Researcher: The target is a ubiquitin-like protease family profile domain-containing protein from Rhododendron.

Target sequence: MQDGSFRREFVDGCWISNTTVIEYSEMLDYYLSHCHFFCPNVIKNFKQNGRLLNTIVLPKTEKIFFPILRDRHWMLLVIDVKKKCFLWLDSMRCEREKKYSEDFAHFLNHEFVFKILREQNEWPIKYPENTPIQENGNDCGVYMMAFMISLAVGDKLPQLSQAQAQRMRRTICLELKKRDIIPQCPLVDYKFLCIQERKKNEALNEKLRKESSAALNDEEVFIVSERQKHVKWADQVVERGKDN

Starting binder: MEALLDRQDRLQQRMLDILDEMEDAADDGDDDDDDDRERRERQFDAAMDELTEVARAIWRAMQ

The two are predicted to dock like this:
């Protein structure tokens, strides 16, 4: 018997929770150093987003991802720093949400483009015509997370059939259980496999360096960047485990 | 292409089944045999390696 009680949202057709998107975003943020993935909670604190934008490490960061949840519908805003634009990605293409996307882009132009990057001109928001459309009402979270990994690794939008959305659900489930990006999704190109292997090697090398040089403390620099990633990730595991 | 996708589907399901078995064994607490746990971990890792090769084959076919 398939008992999916602890994995119910990874059954086909189930809606993806805020907690799942948080964990996926933080996992990608940990492994993909050329990207920055915000938690969905940033959306609920719209007026506070300006301060969080200072955590983005430039010029290293090439894309910034904002998962957006409105009325149980998952959507994505992406800052493409190299192309100097915003992407609004909505697998339902809701006209109702266009005003929100414009307001968010206006906010980002002021708080990121003008204040942080010191650019003189606004960046445009784009609504790519080739954005995949979901075929049922509860797959929006799967599409949104597929957009994140496909843009972060392959710099392109995925082509998703219903069968591929099911495969993506299984991939995300396995990734969250292993706490690592897994190269088993057909949306991931060969470059993704190379990036994942590189990150594993970097993590191994840093672990060995810490064990061999306990007396040396580059602690101030290393701890600030890694503590934020590791603390967030560890906190999510404790909350999921329900120890209390 | 369809054969590769079918293989990918089977491997994903097998890996999920192994994870469910590992969680069921931990929840029961009545068979914490290290040999069984290590066997399941080896089975999972072998399936992951195979899935990686299938994913590469799919990616090449899409080129």
């Amino acid at each position: 018997m398939q008992d999916g009680s602890f994995r119910r949202e990874f059954v086909d057709g189930c809606w993806i929770s805020n907690t799942t998107v948080i964990e996926y975003s933080e996992m990608l943020d940990y492994y993909l150093s050329h990207c920055h993935f915000f938690c969905p909670n940033v959306i609920k604190n719209f007026k506070q987003n300006g301060r969080l934008l200072n955590t983005i490490v430039l010029p290293k960061t090439e894309k910034i991802f904002f998962p957006i949840l409105r009325d149980r519908h998952w959507m994505l805003l992406v800052i493409d720093v190299k192309k100097k634009c915003f992407l609004w990605l909505d697998s339902m293409r809701c006209e109702r949400e266009k005003k929100y996307s414009e307001d968010f882009a206006h906010f980002l132009n002021h708080e990121f483009v003008f204040k942080i990057l010191r650019e003189q001109n606004e960046w445009p928001i784009k609504y790519p015509e080739n954005t995949p459309i979901q075929e049922n009402g509860n797959d929006c979270g799967v599409y949104m997370m597929a957009f994140m990994i496909s843009l972060a690794v392959g710099d392109k939008l995925p082509q998703l059939s219903q069968a591929q959305a099911q495969r993506m659900r299984r991939t995300i489930c396995l990734e969250l259980k292993k706490r690592d990006i897994i190269p088993q999704c057909p949306l991931v190109d060969y470059k993704f496999l190379c990036i994942q292997e590189r990150k594993k090697n970097e993590a191994l090398n840093e672990k060995l360096r810490k064990e061999s040089s306990a007396a040396l403390n580059d602690e101030e620099v290393f701890i600030v960047s890694e503590r934020q990633k590791h603390v967030k990730w560890a906190d999510q595991v404790v909350e999921r485990g329900k120890d209390n | 292409m369809e054969a590769l996708l079918d293989r990918q589907d089977r491997l994903q399901q097998r890996m999920l089944d192994i994870l469910d078995e590992m969680e069921d064994a931990a929840d029961d607490g009545d068979d914490d045999d290290d040999d069984d746990r290590e066997r399941r971990e080896r089975q999972f890792d072998a399936a992951m390696d195979e899935l990686t090769e299938v994913a590469r084959a799919i990616w090449r076919a899409m080129q």

Modeller: All structures and outcomes here come from computational prediction, not from measurement.

Researcher: The first variant changes the binder's aspartate 20 to phenylalanine. Asp20, in helix 1, forms a salt bridge with the target's Arg7. What happens?

Modeller: Predicted affinity rises, and this becomes the running best. The binder shifts, and Phe20 rests against the target's Phe6 and Val11, while binder Arg56 gains a hydrogen bond to target Tyr190. In this pose, the added nonpolar contact probably makes up for the lost salt bridge.

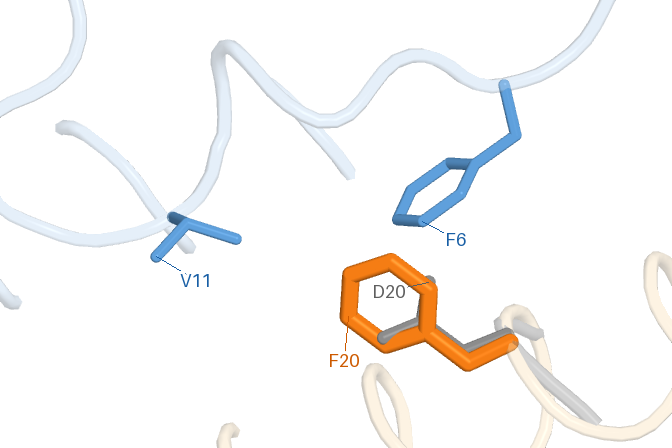
Aspartate 20 to phenylalanine beside target Phe6 and Val11, with the old binder overlaid on the new pose, the old side chain gray, the new one orange and target residues blue. These views use one predicted model apiece and draw its polar contacts as dashes; the text follows the consensus of the predictions, so the two can differ.

Researcher: What about aspartate 9 to asparagine? Binder Asp9, in helix 1, makes salt bridges with the target's Arg167 and Arg170.

Modeller: It scores far below the running best. Asn9 still touches Arg167, but the salt bridges disappear, as does the hydrogen bond from binder Gln12 to Arg170. Asparagine is nearly the same size as aspartate, so the negative charge is probably what these arginines need.

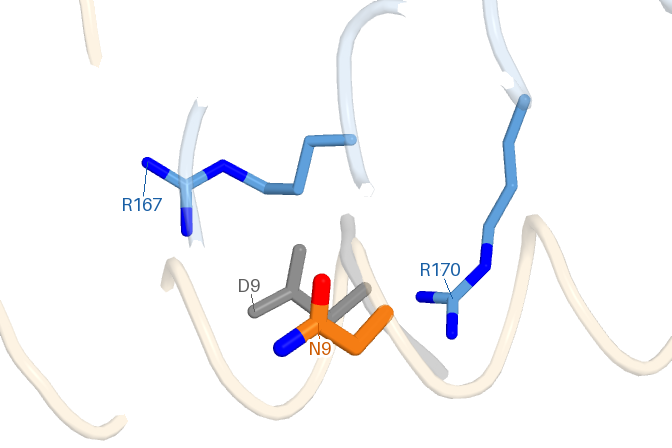
Aspartate 9 to asparagine, with target Arg167 and Arg170.

Researcher: And leucine 19 to glutamine? This helix 1 leucine lies against the target's Phe6 and Lys177.

Modeller: Predicted affinity falls sharply, and no reliable binding arrangement emerges. A polar amide is likely a poor substitute for leucine against an aromatic ring and the hydrocarbon stem of a lysine.

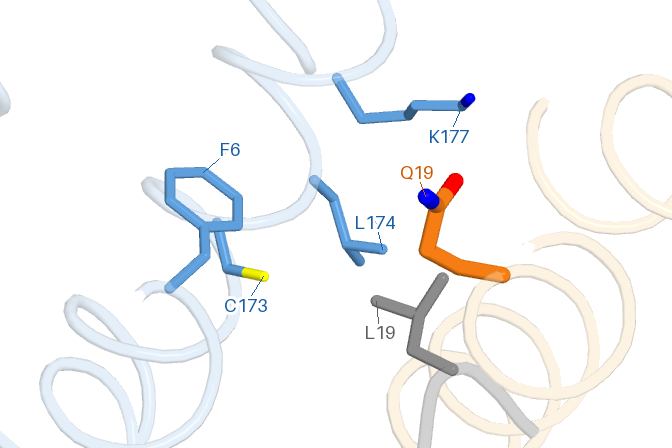
Leucine 19 to glutamine, with target Phe6, Cys173, Leu174 and Lys177.

Researcher: In helix 2, binder Phe44 contacts target Leu174. How does phenylalanine 44 to asparagine fare?

Modeller: That is predicted to destabilize the complex. Asn44 only grazes the target's Lys178, the binder moves, and its Arg56 leaves target Tyr190. A small polar side chain probably cannot fill the space that the ring occupies.

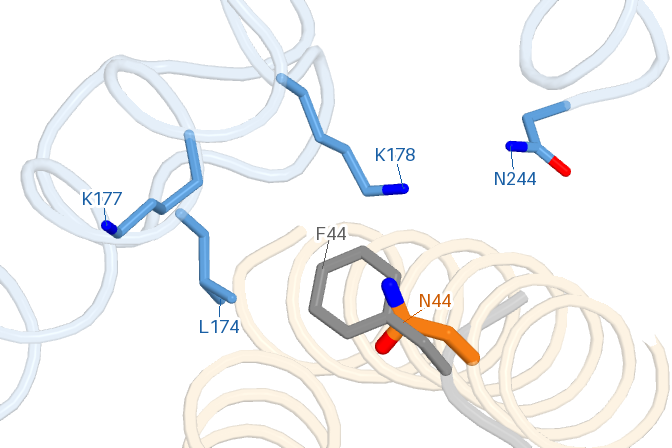
Phenylalanine 44 to asparagine, with target Leu174, Lys177 and Lys178.

Researcher: Suppose aspartate 9 to asparagine comes with aspartate 45 to serine. Binder Asp9 pairs with target Arg167 and Arg170, while Asp45 in helix 2 has no consistent partner on the target.

Modeller: The pair scores far below the running best, with no dependable pose. Losing the charge at position 9 is costly by itself and could account for this. The serine's own effect is unclear.

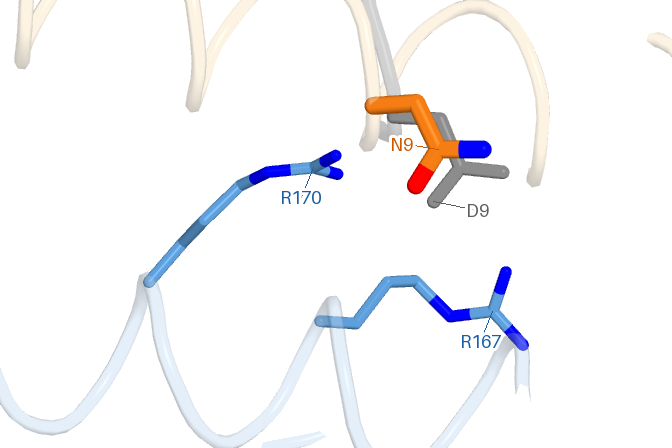
Aspartate 9 to asparagine in the paired variant, with target Arg167 and Arg170.

Researcher: Next is methionine 48 to leucine, in helix 2. The backbone of binder Met48 hydrogen-bonds to target Gln184.

Modeller: Predicted affinity falls. Leu48 meets the target's Lys178 and Ile182, but the backbone bond is gone, and binder Arg56 and Trp59 lose touch with target Tyr190. The branched side chain may seat helix 2 less favorably.

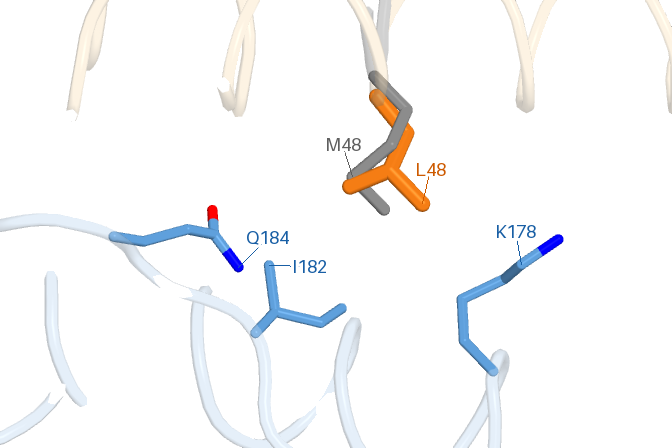
Methionine 48 to leucine, with target Lys178, Ile182 and Gln184.

Researcher: What if we combine leucine 5 to phenylalanine, methionine 15 to lysine and aspartate 45 to glutamate? In helix 1, Leu5 touches target Arg167 and Met15 touches target Leu174. Binder Asp45 has no regular contact.

Modeller: Together they are predicted to destabilize the complex severely, and the binder's placement becomes uncertain. Lysine puts a positive charge against nonpolar Leu174 on an already basic surface. That is a plausible cause, though the changes cannot be separated.

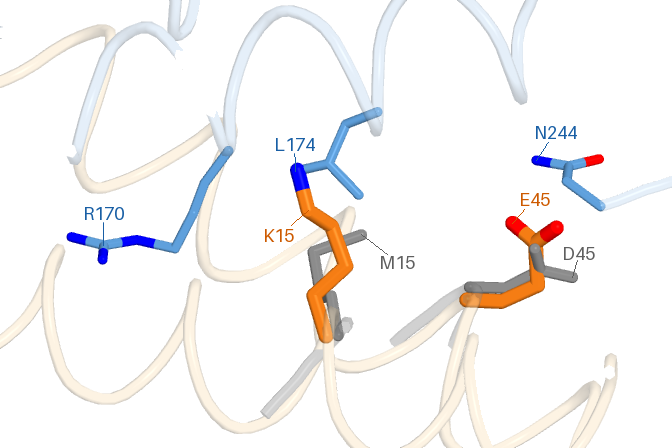
Methionine 15 to lysine and aspartate 45 to glutamate, overlaid on the earlier pose, with target Arg170, Leu174 and Asn244.

Researcher: Consider aspartate 9 to tyrosine, methionine 22 to threonine and leucine 51 to glutamine. Binder Asp9 holds the arginine salt bridges, Met22 in helix 1 makes no lasting target contact, and Leu51 in helix 2 leans on target Gln184.

Modeller: This variant scores far below the running best and yields no trustworthy pose. Tyrosine, like asparagine, lacks the charge to pair with Arg167 and Arg170, although the other changes may contribute too.

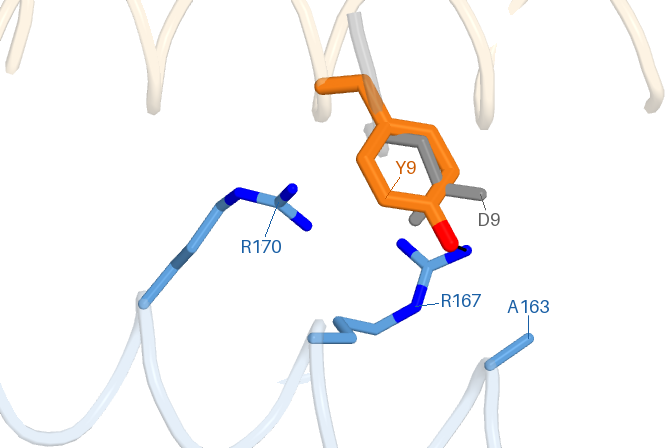
Aspartate 9 to tyrosine, with target Ala163, Arg167 and Arg170.

Researcher: How about leucine 19 to isoleucine with methionine 48 to threonine? Binder Leu19 contacts target Phe6 and Lys177, and Met48 has its backbone bond to target Gln184.

Modeller: Predicted affinity falls a long way. Ile19 keeps Lys177 but loses Phe6, and Thr48 touches target Ile182 while giving up the backbone bond. Both new residues branch close to the backbone, which may spoil the fit, and either could be responsible.

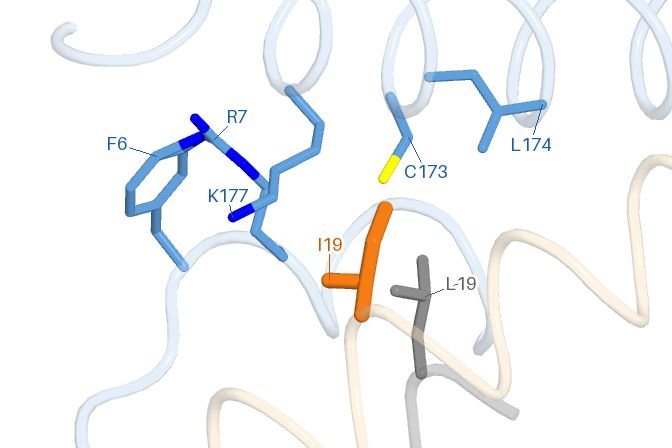
Leucine 19 to isoleucine, with target Phe6, Cys173, Leu174 and Lys177.

Researcher: What does glutamine 8 to arginine do? Binder Gln8, in helix 1, only brushes the target's Arg167 and Gln184.

Modeller: It is predicted to destabilize the complex greatly, leaving no convincing pose. A longer, positively charged side chain may crowd or repel Arg167. Even a residue with little contact can be restricted by its surroundings.

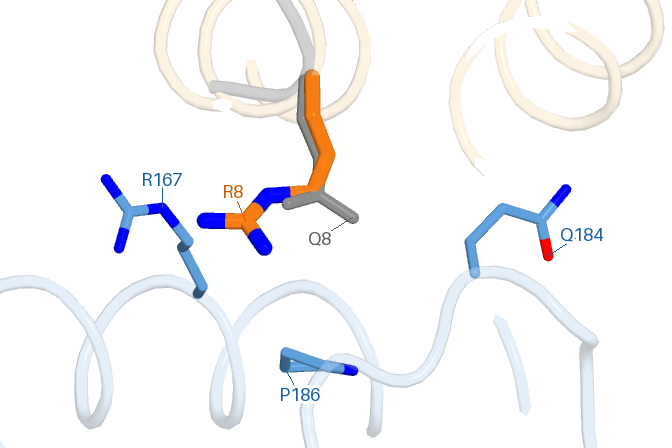
Glutamine 8 to arginine, overlaid on the earlier pose, with target Arg167, Gln184 and Pro186.

Researcher: Now take methionine 15 to phenylalanine and leucine 19 to valine. Binder Met15 sits against target Leu174, and Leu19 against target Phe6 and Lys177.

Modeller: The variant scores far below the running best, and its position on the target is unresolved. Both replacements are nonpolar, so shape is the likely problem: the ring may be too bulky, the valine too short, or both.

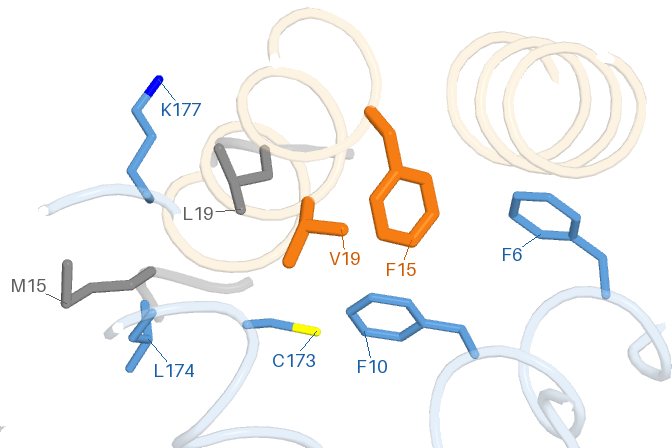
Methionine 15 to phenylalanine and leucine 19 to valine, with target Phe6, Leu174 and Lys177.

Researcher: And phenylalanine 44 to leucine with aspartate 45 to tyrosine? Binder Phe44 touches target Leu174, while Asp45 has no steady partner.

Modeller: Predicted affinity falls steeply. The pose shifts, both new residues contact target Lys178, and Tyr45 hydrogen-bonds to it, but position 44 leaves Leu174. Losing the ring may matter, as with asparagine. So may removing an acid near the target's lysines.

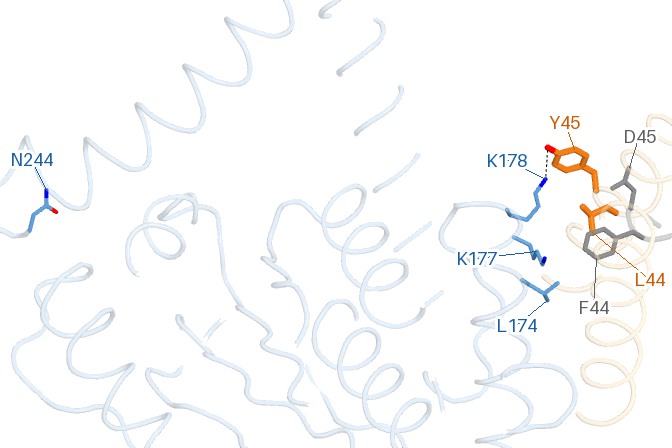
Phenylalanine 44 to leucine and aspartate 45 to tyrosine, with target Leu174, Lys177 and Lys178.

Researcher: Another variant has glutamine 13 to tryptophan and threonine 52 to lysine. Gln13, in helix 1, just reaches target Arg170. Thr52, in helix 2, contacts target Pro183 and hydrogen-bonds to target Gln184.

Modeller: It scores about level with the running best, which stays in place. Trp13 lies against the target's Val11 and Arg170. Lys52 keeps Pro183 and trades the Gln184 bond for a salt bridge with target Asp180, while binder Arg56 loses target Tyr190. The gains and losses may cancel.

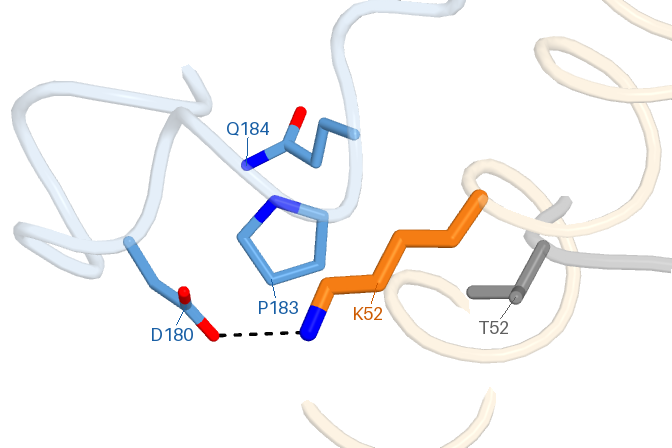
Threonine 52 to lysine, with target Asp180, Pro183 and Gln184.

Researcher: What follows from leucine 19 to phenylalanine, phenylalanine 20 to serine and aspartate 45 to histidine? Binder Leu19 touches target Phe6 and Lys177, Phe20 touches target Phe6 and Val11, and Asp45 has no stable contact.

Modeller: There is a large fall in predicted affinity. Phe19 meets the target's Leu174 and Lys177, while neither Ser20 nor His45 finds a lasting partner. Positions 19 and 20 both lose Phe6, which may explain the result, but no single change can be blamed.

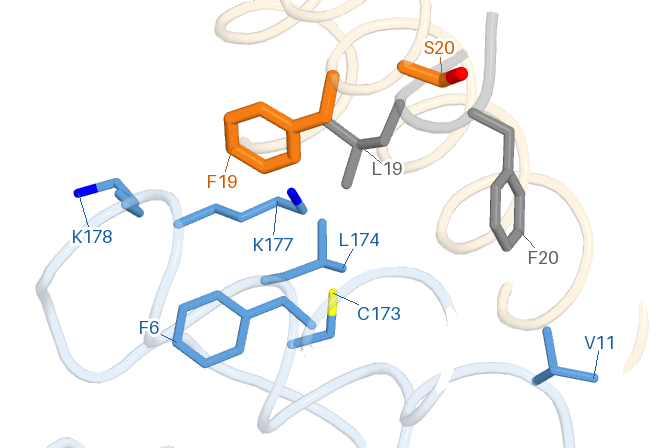
Leucine 19 to phenylalanine and phenylalanine 20 to serine, with target Phe6, Val11, Leu174 and Lys177.

Researcher: What about phenylalanine 44 to tyrosine with methionine 48 to alanine? Binder Phe44 contacts target Leu174, and the Met48 backbone bonds to target Gln184.

Modeller: The pair is predicted to stabilize the complex and becomes the running best. Tyr44 only skims Leu174, and Ala48 keeps the backbone bond that the leucine and threonine variants lose. The binder shifts, and its Glu23 gains a salt bridge with target Lys177. Keeping a ring at 44 while shrinking 48 may let the helices settle better, though neither change is isolated. Binder Arg56 loses its hydrogen bond to target Tyr190 here too, so that bond seems dispensable.

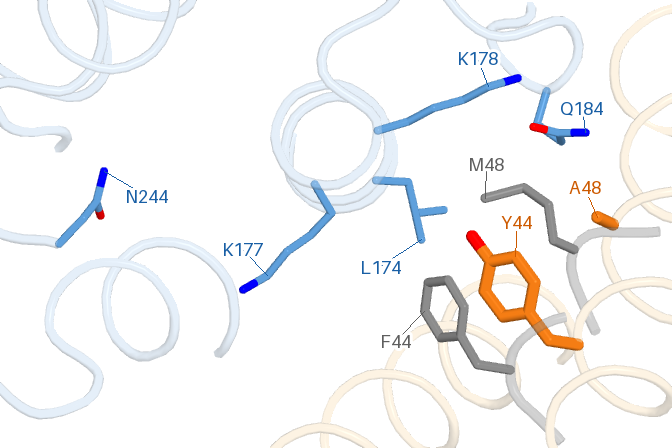
Phenylalanine 44 to tyrosine and methionine 48 to alanine, with target Leu174, Lys178 and Gln184.

Researcher: From there, take glutamine 8 to tryptophan, glutamine 12 to tyrosine and tryptophan 59 to isoleucine. Binder Gln8 grazes target Arg167 and Pro186. Gln12, in helix 1, hydrogen-bonds to the target's Arg167 backbone, Arg170 and Thr171. Trp59, in helix 2, covers target Leu187, Val188 and Asp189.

Modeller: That scores far below the running best, with no credible pose. Tyrosine is unlikely to reproduce the hydrogen bonds of glutamine's amide, isoleucine covers less surface than tryptophan, and Trp8 may crowd its neighbors. Any of these could contribute.

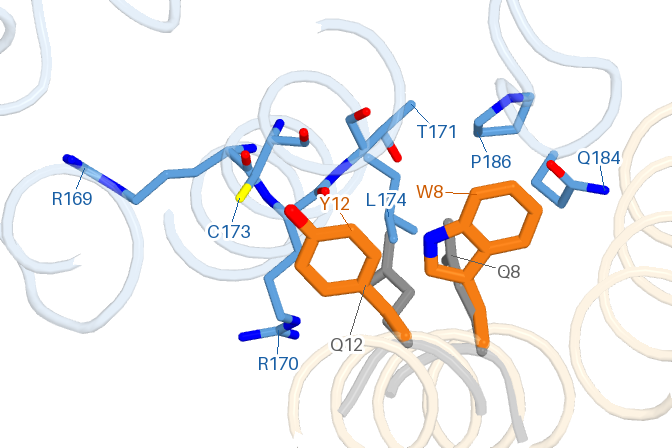
Glutamine 8 to tryptophan and glutamine 12 to tyrosine, overlaid on the earlier pose, with target Arg170, Thr171 and Pro186.

Researcher: How do glutamine 13 to tyrosine, phenylalanine 20 to aspartate and alanine 55 to isoleucine fare? Binder Gln13 lightly touches target Arg170, and Phe20 now contacts target Arg7, Cys173 and Lys177. Ala55, in helix 2, hardly reaches target Gln184.

Modeller: Predicted affinity rises, and all three changes enter the running best. Tyr13 lies against Arg170 and hydrogen-bonds to it, and Ile55 makes fuller contact with Gln184. In the shifted pose, Asp20 touches target Phe6 and forms a salt bridge with Lys177, a different partner from its original one. Larger side chains at 13 and 55 plausibly fill gaps, but the gain belongs to the combination and does not show that aspartate alone beats phenylalanine.

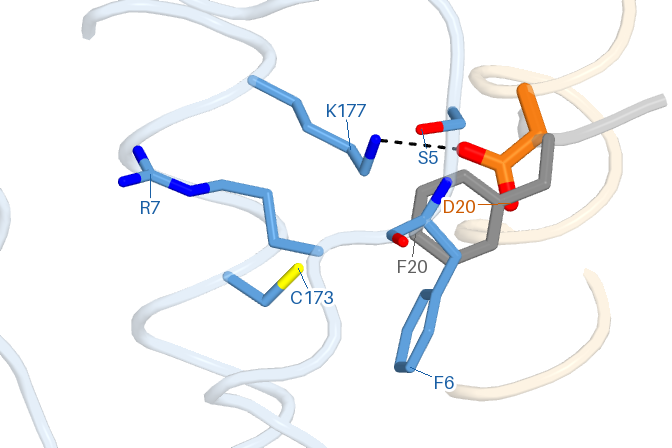
Phenylalanine 20 to aspartate, with target Phe6, Arg7, Cys173 and Lys177.

Researcher: And leucine 5 to phenylalanine, leucine 16 to isoleucine and glutamate 23 to methionine, all in helix 1? Leu5 touches target Arg167. Leu16 nestles among target Phe6, Arg170, Cys173, Leu174 and Lys177. Glu23 contacts target Gly4 and forms a salt bridge with Lys177.

Modeller: The variant is predicted to destabilize the complex substantially. Phe5 adds contact with target Gln164, but Ile16 loses Phe6 and Lys177, and Met23 touches Lys177 without a charge to pair with it. The binder shifts, and its Thr52 loses the hydrogen bond to target Gln184. Poorer packing and the missing salt bridge are both likely contributors.

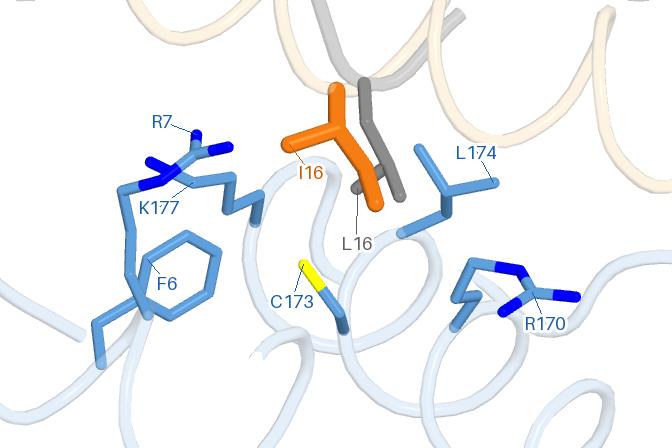
Leucine 16 to isoleucine, with target Phe6, Arg170, Cys173, Leu174 and Lys177.

Researcher: Which design is best overall?

Modeller: The one carrying glutamine 13 to tyrosine, phenylalanine 44 to tyrosine, methionine 48 to alanine and alanine 55 to isoleucine, with position 20 back at aspartate. It scores far above the starting binder, and its interface is predicted with confidence.

Final binder: MEALLDRQDRLQYRMLDILDEMEDAADDGDDDDDDDRERRERQYDAAADELTEVIRAIWRAMQ

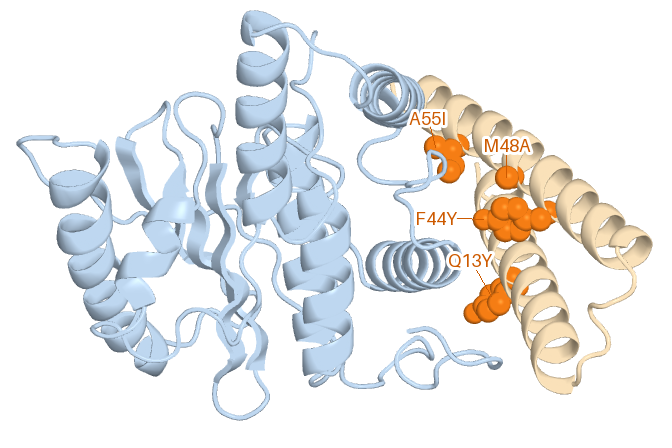
The whole final complex, with the target pale blue, the binder pale orange and side chains that differ from the start as orange spheres.

Researcher: What does this target want from a binder?

Modeller: The predictions favor a helix 1 with acids on either side of a nonpolar middle. Asp9 pairs with the target's Arg167 and Arg170, supported by hydrogen bonds from Gln12 and Tyr13, while Asp20 and Glu23 pair with target Lys177. Between them, Met15, Leu16 and Leu19 cover the patch around the target's Phe6, Leu174 and Lys177. Position 20 can also take phenylalanine, depending on the pose.

On helix 2, they favor an aromatic residue at 44 together with alanine at 48. The Ala48 backbone, Leu51, Thr52 and Ile55 gather around target Gln184, and Trp59 covers the target's Leu187 to Asp189.

Single changes argue against removing the charge at binder position 9, putting arginine at 8, a polar amide at 19 or 44, or leucine at 48. Combined changes suggest, less firmly, avoiding new shapes or charges at 15, 16 and 19, and replacements for Gln12, Glu23 or Trp59.